# Side-chain requirements for a minibinder against a CopG family regulator

## The starting interface

The target was a CopG family transcriptional regulator from Pseudomonadota, and the starting design was an 88-residue helical minibinder. All structures and binding effects described here were computed, and none was measured.

Target sequence: MFYPVYVHHEPGAAYGITIPDLPGVFSAADEAADIPRMVQEAVETMYEGESAGPGPASPLDRYSQSDEYTGGFWMLIDVDLSKLSTKAVRLNISLPEYLVGRIDEAAAQRRMSRSAYLALAAEHELGGVAGSNPGCSKQSPASLTS

Starting binder sequence: GKEEYLKRLEELREKFQKKLAEAKDEEERKKILRERQKEMAKLLQEILEDGIGPAELIKEINEAIAKKGADPEDILDAQFETMKAFLQ

Predicted complex (target, then binder):
């Protein structure tokens, strides 16, 4: 998901990083090339063990027109939301044996745990619309361009 | 389409090159660069909403920024050249 990111840098200092849609997330980078990685790590850290994931990204022009942001520049950063370790709840369930077999086969093909596959499938069903992303799975930038 | 965005991008560059050439001090220059950033961000958002290769364009812009370092004018120039090349 592409988040608007405001970057500011004074000569001789690190890059300061602000994510307006994620106000509790702050980051910094020593080099401009590190900014995407540092953003990803900051979001992962902020939402580790949280019961909710980050909210949706706003359009860039929601923030870029504000005079609040001065002396820096805007980037759009692809944050892989599938890497977030949000709070899990343990539960006991019973499913038909044949269905568990199919779930485990599909999960193995995608290199996922049973729990991760079930969470993805549940989010897809709850979202209901093609192209919906409930914020727990990575969406390829290429699929967004078509 | 692409031709309309390319024309607007060039008009924006010419507008701000003229304004920067006429700037009398550093405060006026900073104001002009902030205005340029605002107009470039709006144009970029319109291009992305039209579905013109949004992921590829963003990737190329971010790679260009990574090479340029910290000066806001150099960042805006890198963004401009990347958007121009992408639209041609």
């Amino acid at each position: 998901m592409f988040y608007p990111v405001y970057v500011h840098h004074e000569p001789g200092a690190a890059y300061g990083i602000t994510i307006p849609d994620l106000p509790g997330v702050f980051s910094a980078a020593d080099e401009a090339a590190d900014i995407p990685r540092m953003v990803q790590e900051a979001v992962e850290t902020m939402y580790e063990g949280e019961s909710a994931g980050p909210g949706p990204a706003s359009p860039l022009d929601r923030y870029s027109q504000s005079d609040e942001y001065t002396g820096g520049f805007w980037m759009l950063i692809d944050v892989d939301l599938s890497k977030l370790s949000t709070k899990a709840v343990r539960l006991n369930i019973s499913l038909p044996e044949y269905l568990v077999g199919r779930i485990d086969e599909a999960a193995a093909q995608r290199r996922m745990s049973r729990s991760a596959y079930l969470a993805l499938a549940a989010e897809h069903e709850l979202g209901g619309v093609a192209g919906s992303n409930p914020g727990c799975s990575k969406q390829s930038p290429a699929s967004l361009t078509s | 389409g692409k031709e309309e965005y390319l024309k607007r991008l060039e008009e924006l560059r010419e507008k701000f090159q003229k304004k920067l050439a006429e700037a009398k001090d550093e405060e006026e220059r900073k104001k002009i660069l902030r205005e340029r950033q605002k107009e470039m961000a709006k144009l970029l958002q319109e291009i992305l909403e039209d579905g013109i290769g949004p992921a590829e364009l963003i990737k190329e812009i971010n790679e260009a920024i990574a090479k340029k370092g910290a000066d806001p004018e150099d960042i805006l120039d890198a963004q401009f050249e990347t958007m121009k090349a992408f639209l041609q």

Binder helix 2 lay along the target's L60, D61, Q65, T70 and W74. Helix 3 covered the target strand residues F2, F73, M75 and L76, with binder N62 hydrogen bonding to the L76 backbone. The following loop reached target H9 and Y15, and helix 4 met F73.

Each round applied several mutations to the running best and was compared with it. Mutations always refer to the binder, and the residues they contact belong to the target.

## The helices over the target's strands

Round 1 combined A41I+I75V. In helix 2, A41 had touched target L60, and in helix 4, I75 had rested on F73. The variant ranked higher and became the running best, carrying both mutations forward. In a shifted pose, I41 reached L76 as well as L60, V75 kept F73, and binder Q37 exchanged its backbone hydrogen bond with G72 for one with W74. Isoleucine probably filled hydrophobic space that alanine left open, although neither mutation was tested alone.

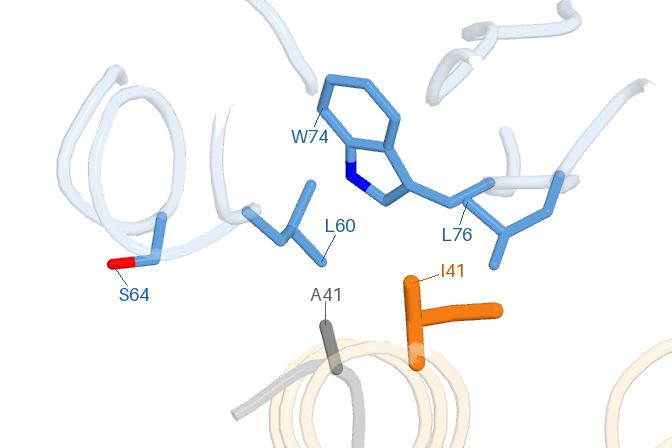
A41I beside target L60, W74 and L76, with the old side chain gray, the new one orange and target residues blue. Throughout, dashed lines are the polar contacts of just the one model drawn; only those that persist from model to model count as bonds in the text.

Round 2 introduced R34N+P54V+I58F. R34 in helix 2 had contacted target T70, loop residue P54 had met F2, and I58 in helix 3 had bridged F2 and L76. This design ranked far lower. N34 and F58 retained their partners, but V54 made no consistent contact, and binder Q45 lost a hydrogen bond to the S58 backbone. An aromatic ring may have been too bulky at position 58.

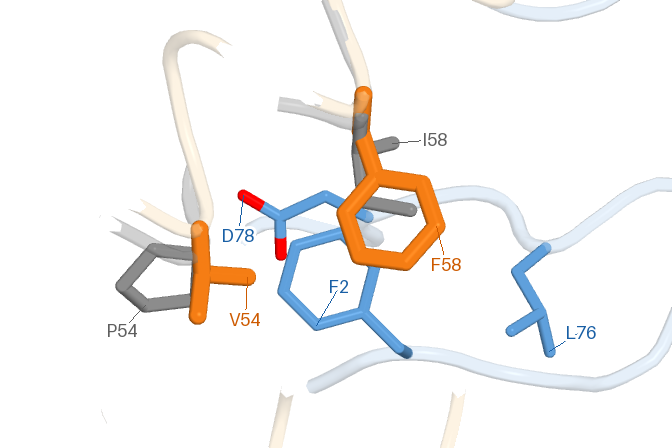
I58F and P54V near target F2, L76 and D78.

Round 3 tested I41K+I58V+Q79S. I41 had lain against target L60 and L76, I58 against F2 and L76, and Q79 in helix 4 had hydrogen bonded to the W74 backbone. The combination came out far behind in the prediction. The binder adopted a different pose, with K41 against G24, V25, F26 and M46, V58 at T18 and S79 at F26. The cost of burying a charged lysine between leucines could explain the move.

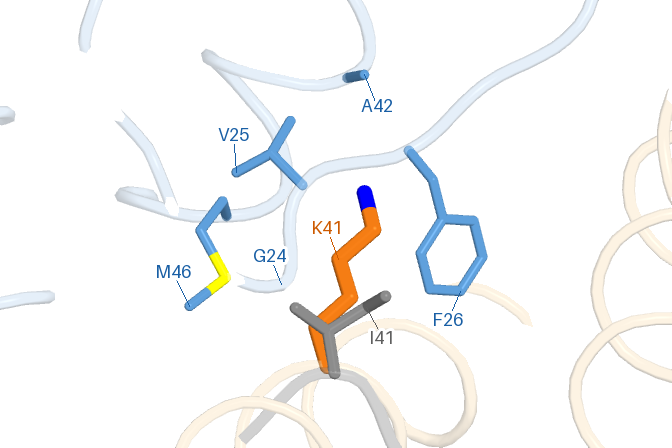
I41K near target G24, V25, F26 and M46, with the old binder laid onto the new pose.

Round 4 paired I65F+G69Y at the end of helix 3 and in the next loop, where I65 had contacted target M75 and G69 had only grazed Y15. The pair underperformed by a wide margin in silico. F65 added F73, and Y69 lay against H9 and Y15, but binder A70 lost Y15, V75 lost F73 and Q79 lost its bond to W74. The rings seemed to gain their contacts by displacing neighbors.

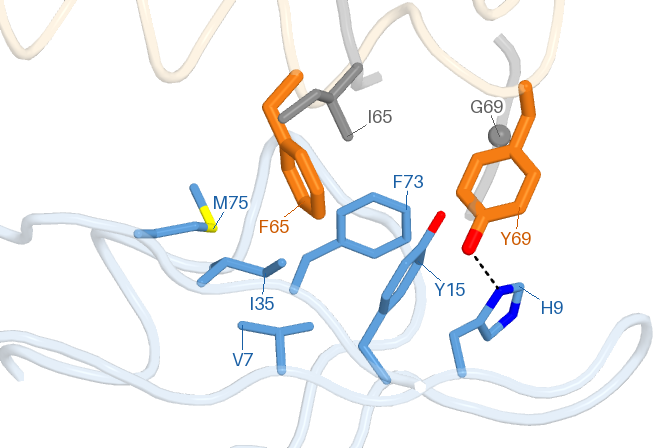
I65F and G69Y among target H9, Y15, F73 and M75.

## The W74 strand edge and the F2 patch

Round 5 made Q37R+L48Y in helix 2. Q37 had lain against target F73 and W74 and bonded to the W74 backbone, while L48 had touched F2. The design ranked far worse. It could not be placed reliably on the target, so no contacts were available to explain the result.

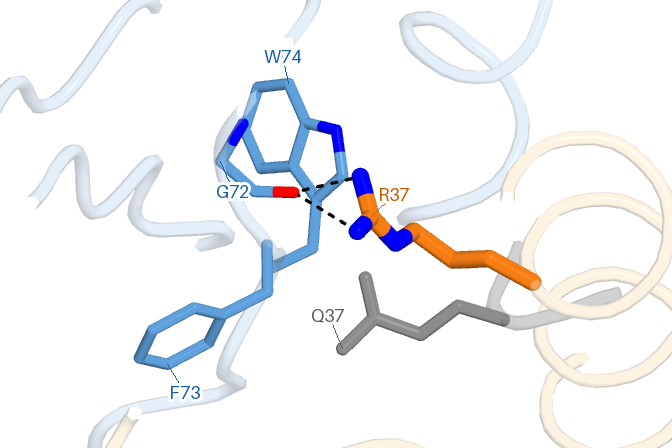
Q37R with target G72, F73 and W74.

In round 6, I58A+Q79L replaced the isoleucine spanning target F2 and L76 and the glutamine bonded to W74. A much lower ranking followed. A58 reached only F2, L79 had no lasting partner, and binder A70 and V75 lost Y15 and F73, respectively. Alanine was probably too short to span the patch, and a leucine side chain cannot form hydrogen bonds.

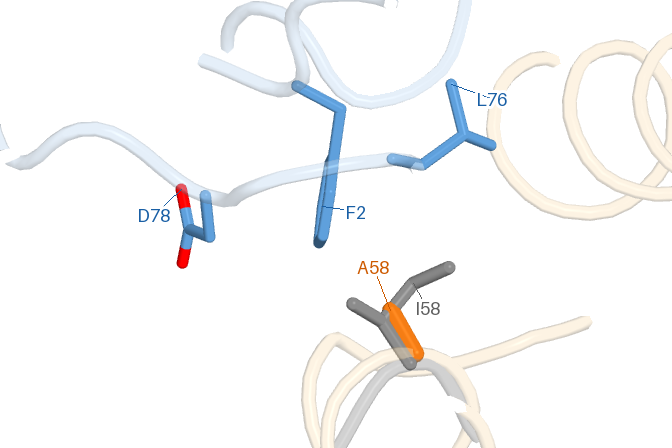
I58A beside target F2, L76 and D78.

Round 7 applied Q37Y+K42R+L44M along helix 2. Q37 had engaged target F73 and W74, K42 had formed a salt bridge with D61, and L44 had touched L76. The variant came out behind in the prediction. The pose shifted: Y37 preserved the glutamine's contacts, but R42 traded the salt bridge for a hydrogen bond to Q65, and M44 merely brushed L60. Binder K38 also moved from L60 and S64 to Q65. Losing the D61 and L76 contacts may have outweighed the new ones.

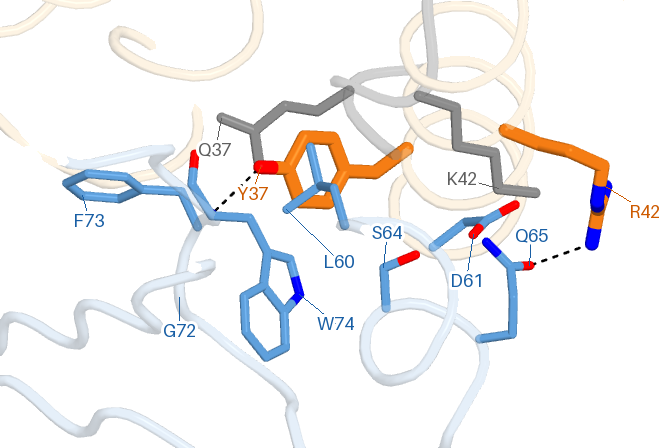
Q37Y and K42R near target D61, Q65, F73 and W74.

Round 8 brought R34E+I58L+Q79F, altering the residues that met target T70, the F2 and L76 patch, and the W74 backbone, respectively. It ranked far below the running best. E34 only skimmed G71, L58 kept both partners and added D78, and F79 made no stable contact. Binder V75 again lost F73. The missing Q79 hydrogen bond was a plausible cause, but position 58 had changed alongside every Q79 mutation, so their effects could not be separated.

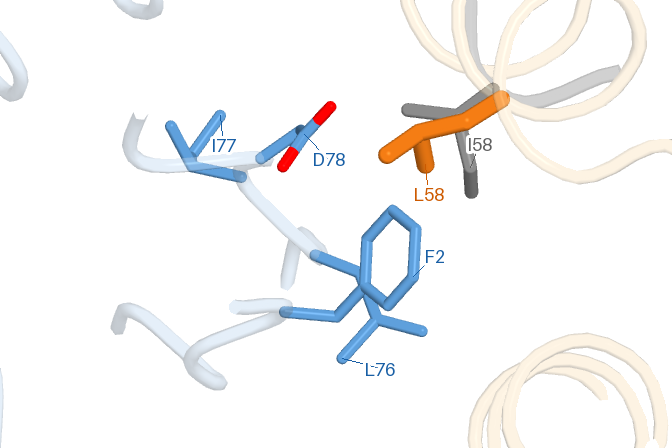
I58L beside target F2, L76 and D78.

Round 9 joined Q37Y+I65L, where Q37 had held target F73 and W74 and I65 had touched M75. In silico, the design underperformed severely. No trustworthy binding arrangement emerged, leaving the cause unresolved.

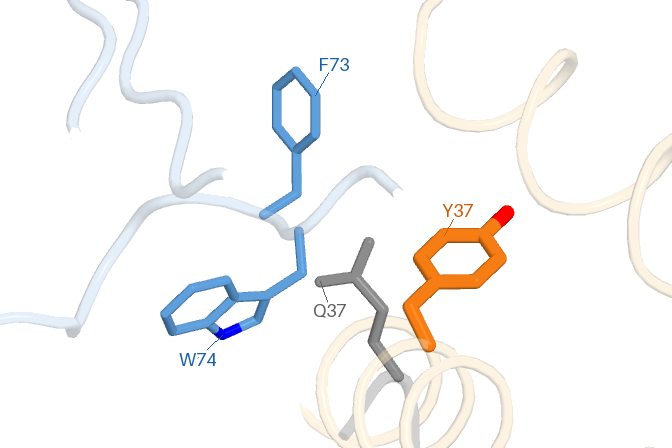
Q37Y with target F73 and W74.

Round 10 examined L44I+L48T+A55K. L44 had contacted target L76, L48 had contacted F2, and A55 in helix 3 had sat at the fringe of F2 and D78. The ranking was essentially unchanged, and the running best was retained. I44 kept L76 and T48 nearly lost F2, while K55 lay against F2 and formed a salt bridge with D78. The lysine's gains may have offset the threonine's weaker packing.

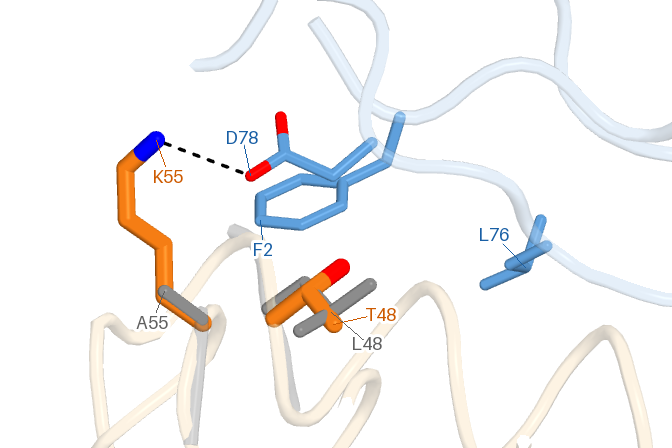
A55K and L48T near target F2, L76 and D78.

## The loops flanking helix 3

Round 11 combined P54G+I58V+A70S. P54 had touched target F2, I58 had spanned F2 and L76, and A70 had rested on Y15 and F73. This variant outperformed the running best in silico and replaced it, so all three mutations were carried forward. G54 was left with only marginal F2 contact, V58 kept both partners, and S70 lay against H9 and Y15 with a hydrogen bond to H9. A more flexible loop, a smaller branched side chain or the new bond could each have helped. Valine's success here also made I58V a less likely cause of the round 3 result.

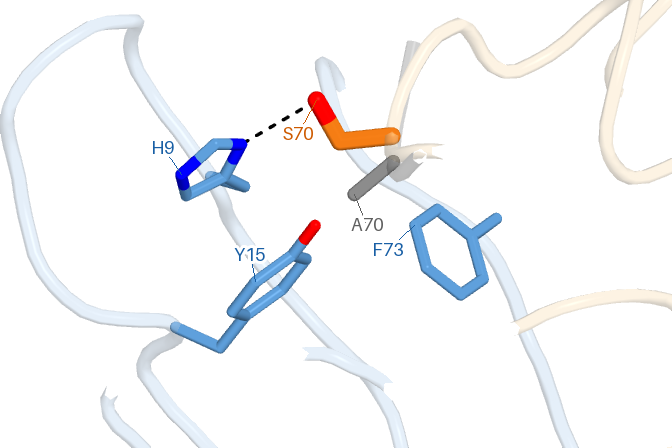
A70S beside target H9, Y15 and F73.

Round 12 tested R34K+D50A+S70A. R34 had contacted target T70, D50 in helix 2 had grazed S137, and S70 had bonded to H9. The design came out about level in the prediction and was not adopted. K34 kept T70, A50 had no consistent partner, and A70 touched H9, Y15 and F73. Binder Q37 switched its backbone bond from W74 to G72. Because the H9 bond was lost without evident cost, the round 11 gain may have owed more to G54 or V58.

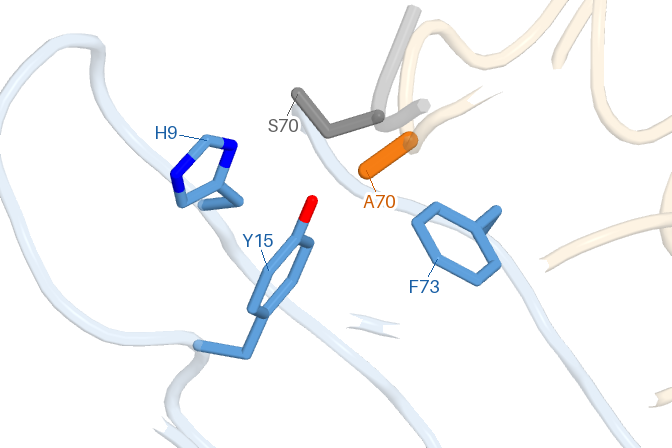
S70A beside target H9, Y15 and F73.

## Helix 2, the L60 region and the rim

Round 13 introduced R34N+Q37H+Q45W. R34 had met target T70, and Q37 had engaged F73 and W74. Q45 had hydrogen bonded to the S58 and L60 backbones while touching P59, L76 and V129. The variant ranked far worse. N34 gained a bond to the Y69 backbone, but H37 kept only F73, and W45 lay against A57, L76 and V129 without either bond. The glutamines' flexible polar side chains were probably better suited to reaching exposed backbone.

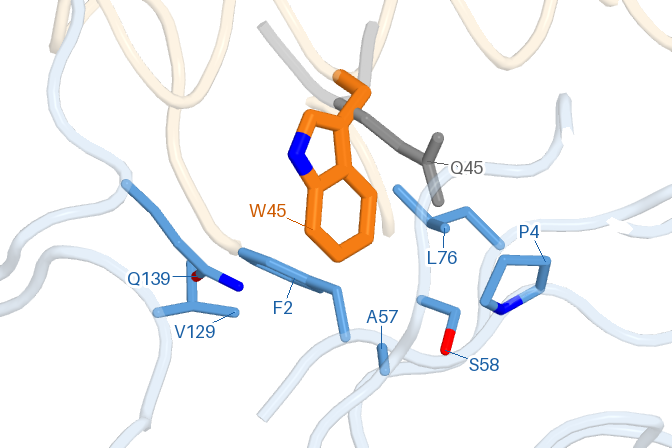
Q45W near target A57, S58, L76 and V129.

Round 14 made D50A+A85K. D50 had lain just within reach of target S137, and A85 in helix 4 had no regular partner. The ranking held roughly steady, and neither mutation was kept. Neither new residue engaged the target, consistent with both positions being peripheral.

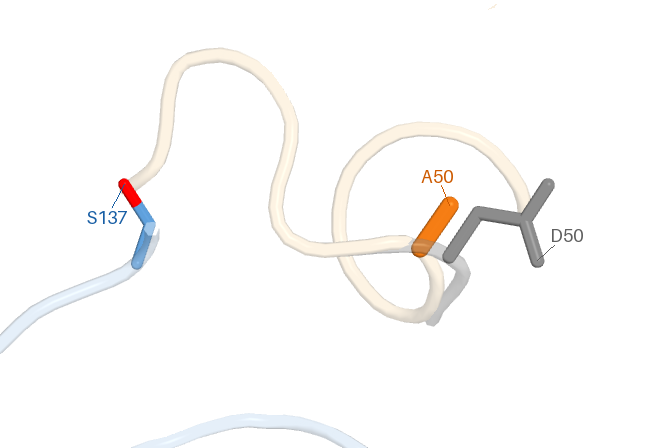
D50A near target S137.

Round 15 applied L48A+A55L to two residues that had both touched target F2. The pair ranked lower. A48 still met F2, L55 contacted F2 and D78, and binder Q37 moved from W74 to G72, while K38 lost its bond to the S64 backbone. Unlike the lysine of round 10, leucine could not pair with the charge of D78, so it may have failed to compensate for a smaller residue 48.

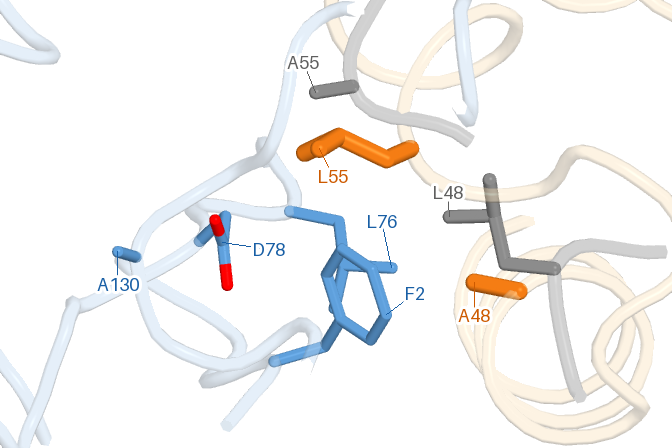
L48A and A55L near target F2, L76 and D78.

Round 16 tested R34E+Q45E+D50A, changing the residues at target T70, the S58 to L60 stretch, and S137, respectively. The design ranked about the same and was set aside. E34 hydrogen bonded to T70 and the G71 backbone, E45 kept P59 and the L60 backbone bond, and A50 had no regular partner. Glutamate apparently preserved enough of the glutamine's role, and its tolerance at position 34 suggested that R34E was not the main problem in round 8.

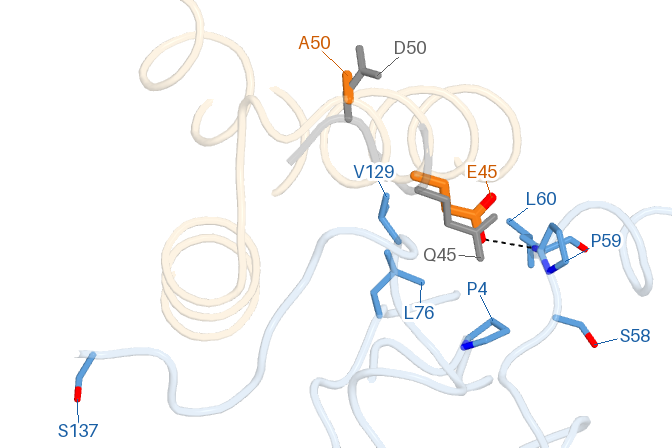
Q45E and D50A near target P59, L60 and S137.

Round 17 paired I41Y+Q45L. I41 had sat among target L60, W74 and L76, and Q45 had bonded to the S58 and L60 backbones. The prediction put this design far behind. In a shifted pose, Y41 touched P4, L60 and L76, L45 retained only L76, and binder K38 and K42 lost L60 and D61, respectively. Tyrosine's bulk and the absent backbone bonds may together have unseated helix 2.

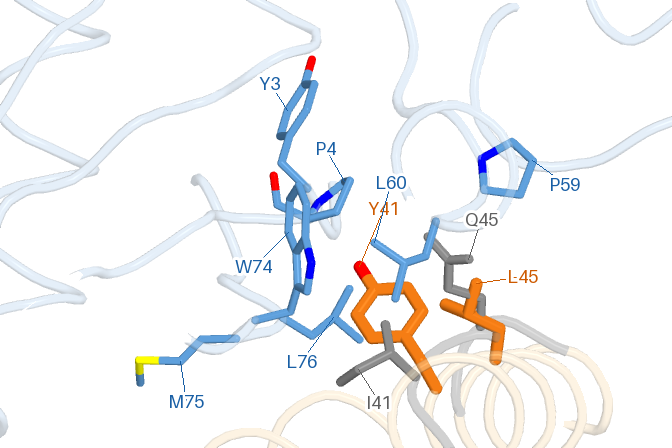
I41Y and Q45L among target P4, L60, W74 and L76.

## The end of helix 3 and neighboring contacts

Round 18 combined I65L+A66I, where I65 had contacted target M75 and A66 had faced the helical residues A32 and A33. The variant underperformed in silico. L65 added F73 and I66 kept both alanines, but binder R34 lost T70 and S70 lost Y15. The altered shapes may have pushed nearby residues away from the target.

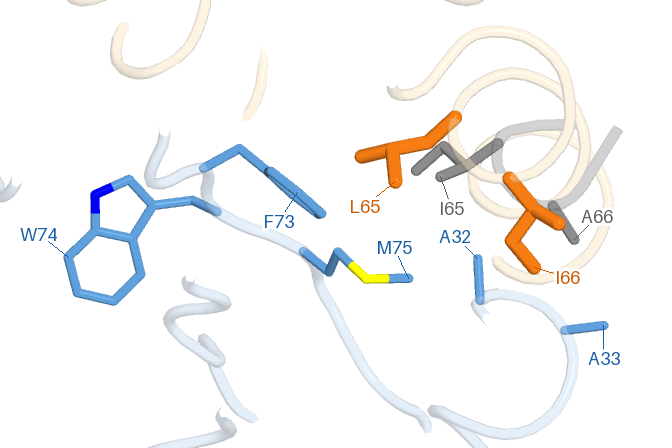
I65L and A66I near target A32, A33, F73 and M75.

Round 19 made K38N+S70L. K38 in helix 2 had touched target L60 and S64 and bonded to the S64 backbone, while S70 had engaged H9 and Y15. The ranking showed no clear change, and the running best stood. N38 kept both partners without the bond, and L70 lay against Y15, A32 and F73. Position 70 appeared to accept hydrophobic packing in place of a polar contact.

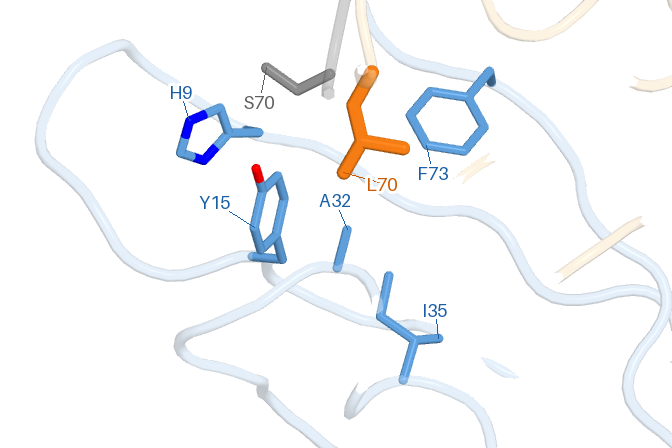
S70L among target H9, Y15, A32 and F73.

## The final interface

The best design overall came from round 11 and carried A41I+P54G+I58V+A70S+I75V. It ranked higher than the start, and its interface was predicted with confidence.

Final binder sequence: GKEEYLKRLEELREKFQKKLAEAKDEEERKKILRERQKEMIKLLQEILEDGIGGAELVKEINEAIAKKGSDPEDVLDAQFETMKAFLQ

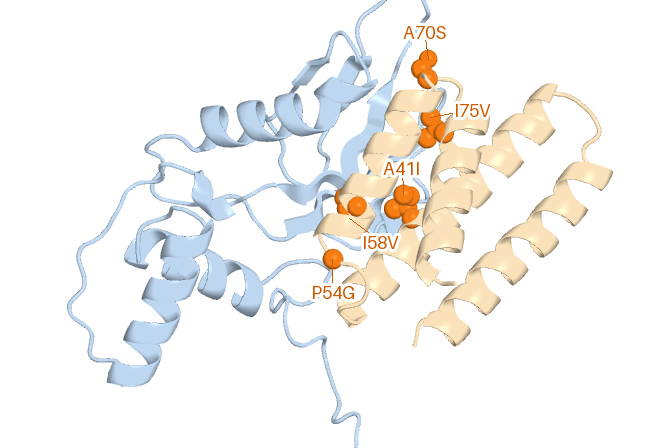
The final complex, with the target pale blue, the binder pale orange and side chains that differ from the start as orange spheres.

## What the target favors

The predictions favor aliphatic side chains of moderate size over the target's hydrophobic residues: binder I41 against L60, W74 and L76, L44 against L76, V58 across F2 and L76, I65 on M75 and V75 on F73. They also favor keeping L48 beside target F2 and a small A66 facing A32 and A33.

Around this core, they favor polar residues that reach the target's backbone: binder Q37 and Q79 at W74, Q45 (or glutamate) at S58 to L60, and the untested N62 at L76. Binder K42 supplies a salt bridge to target D61. Binder positions 34, 38, 50, 70 and 85 appear more permissive.

The predictions argue against lysine at binder position 41, aromatic rings at 41, 58 or 65, hydrophobic replacements at 45 or 79, and replacing Q37. Additional contacts often accompanied a lower ranking when existing ones were displaced. Because mutations were always made together, each of these preferences remains an inference.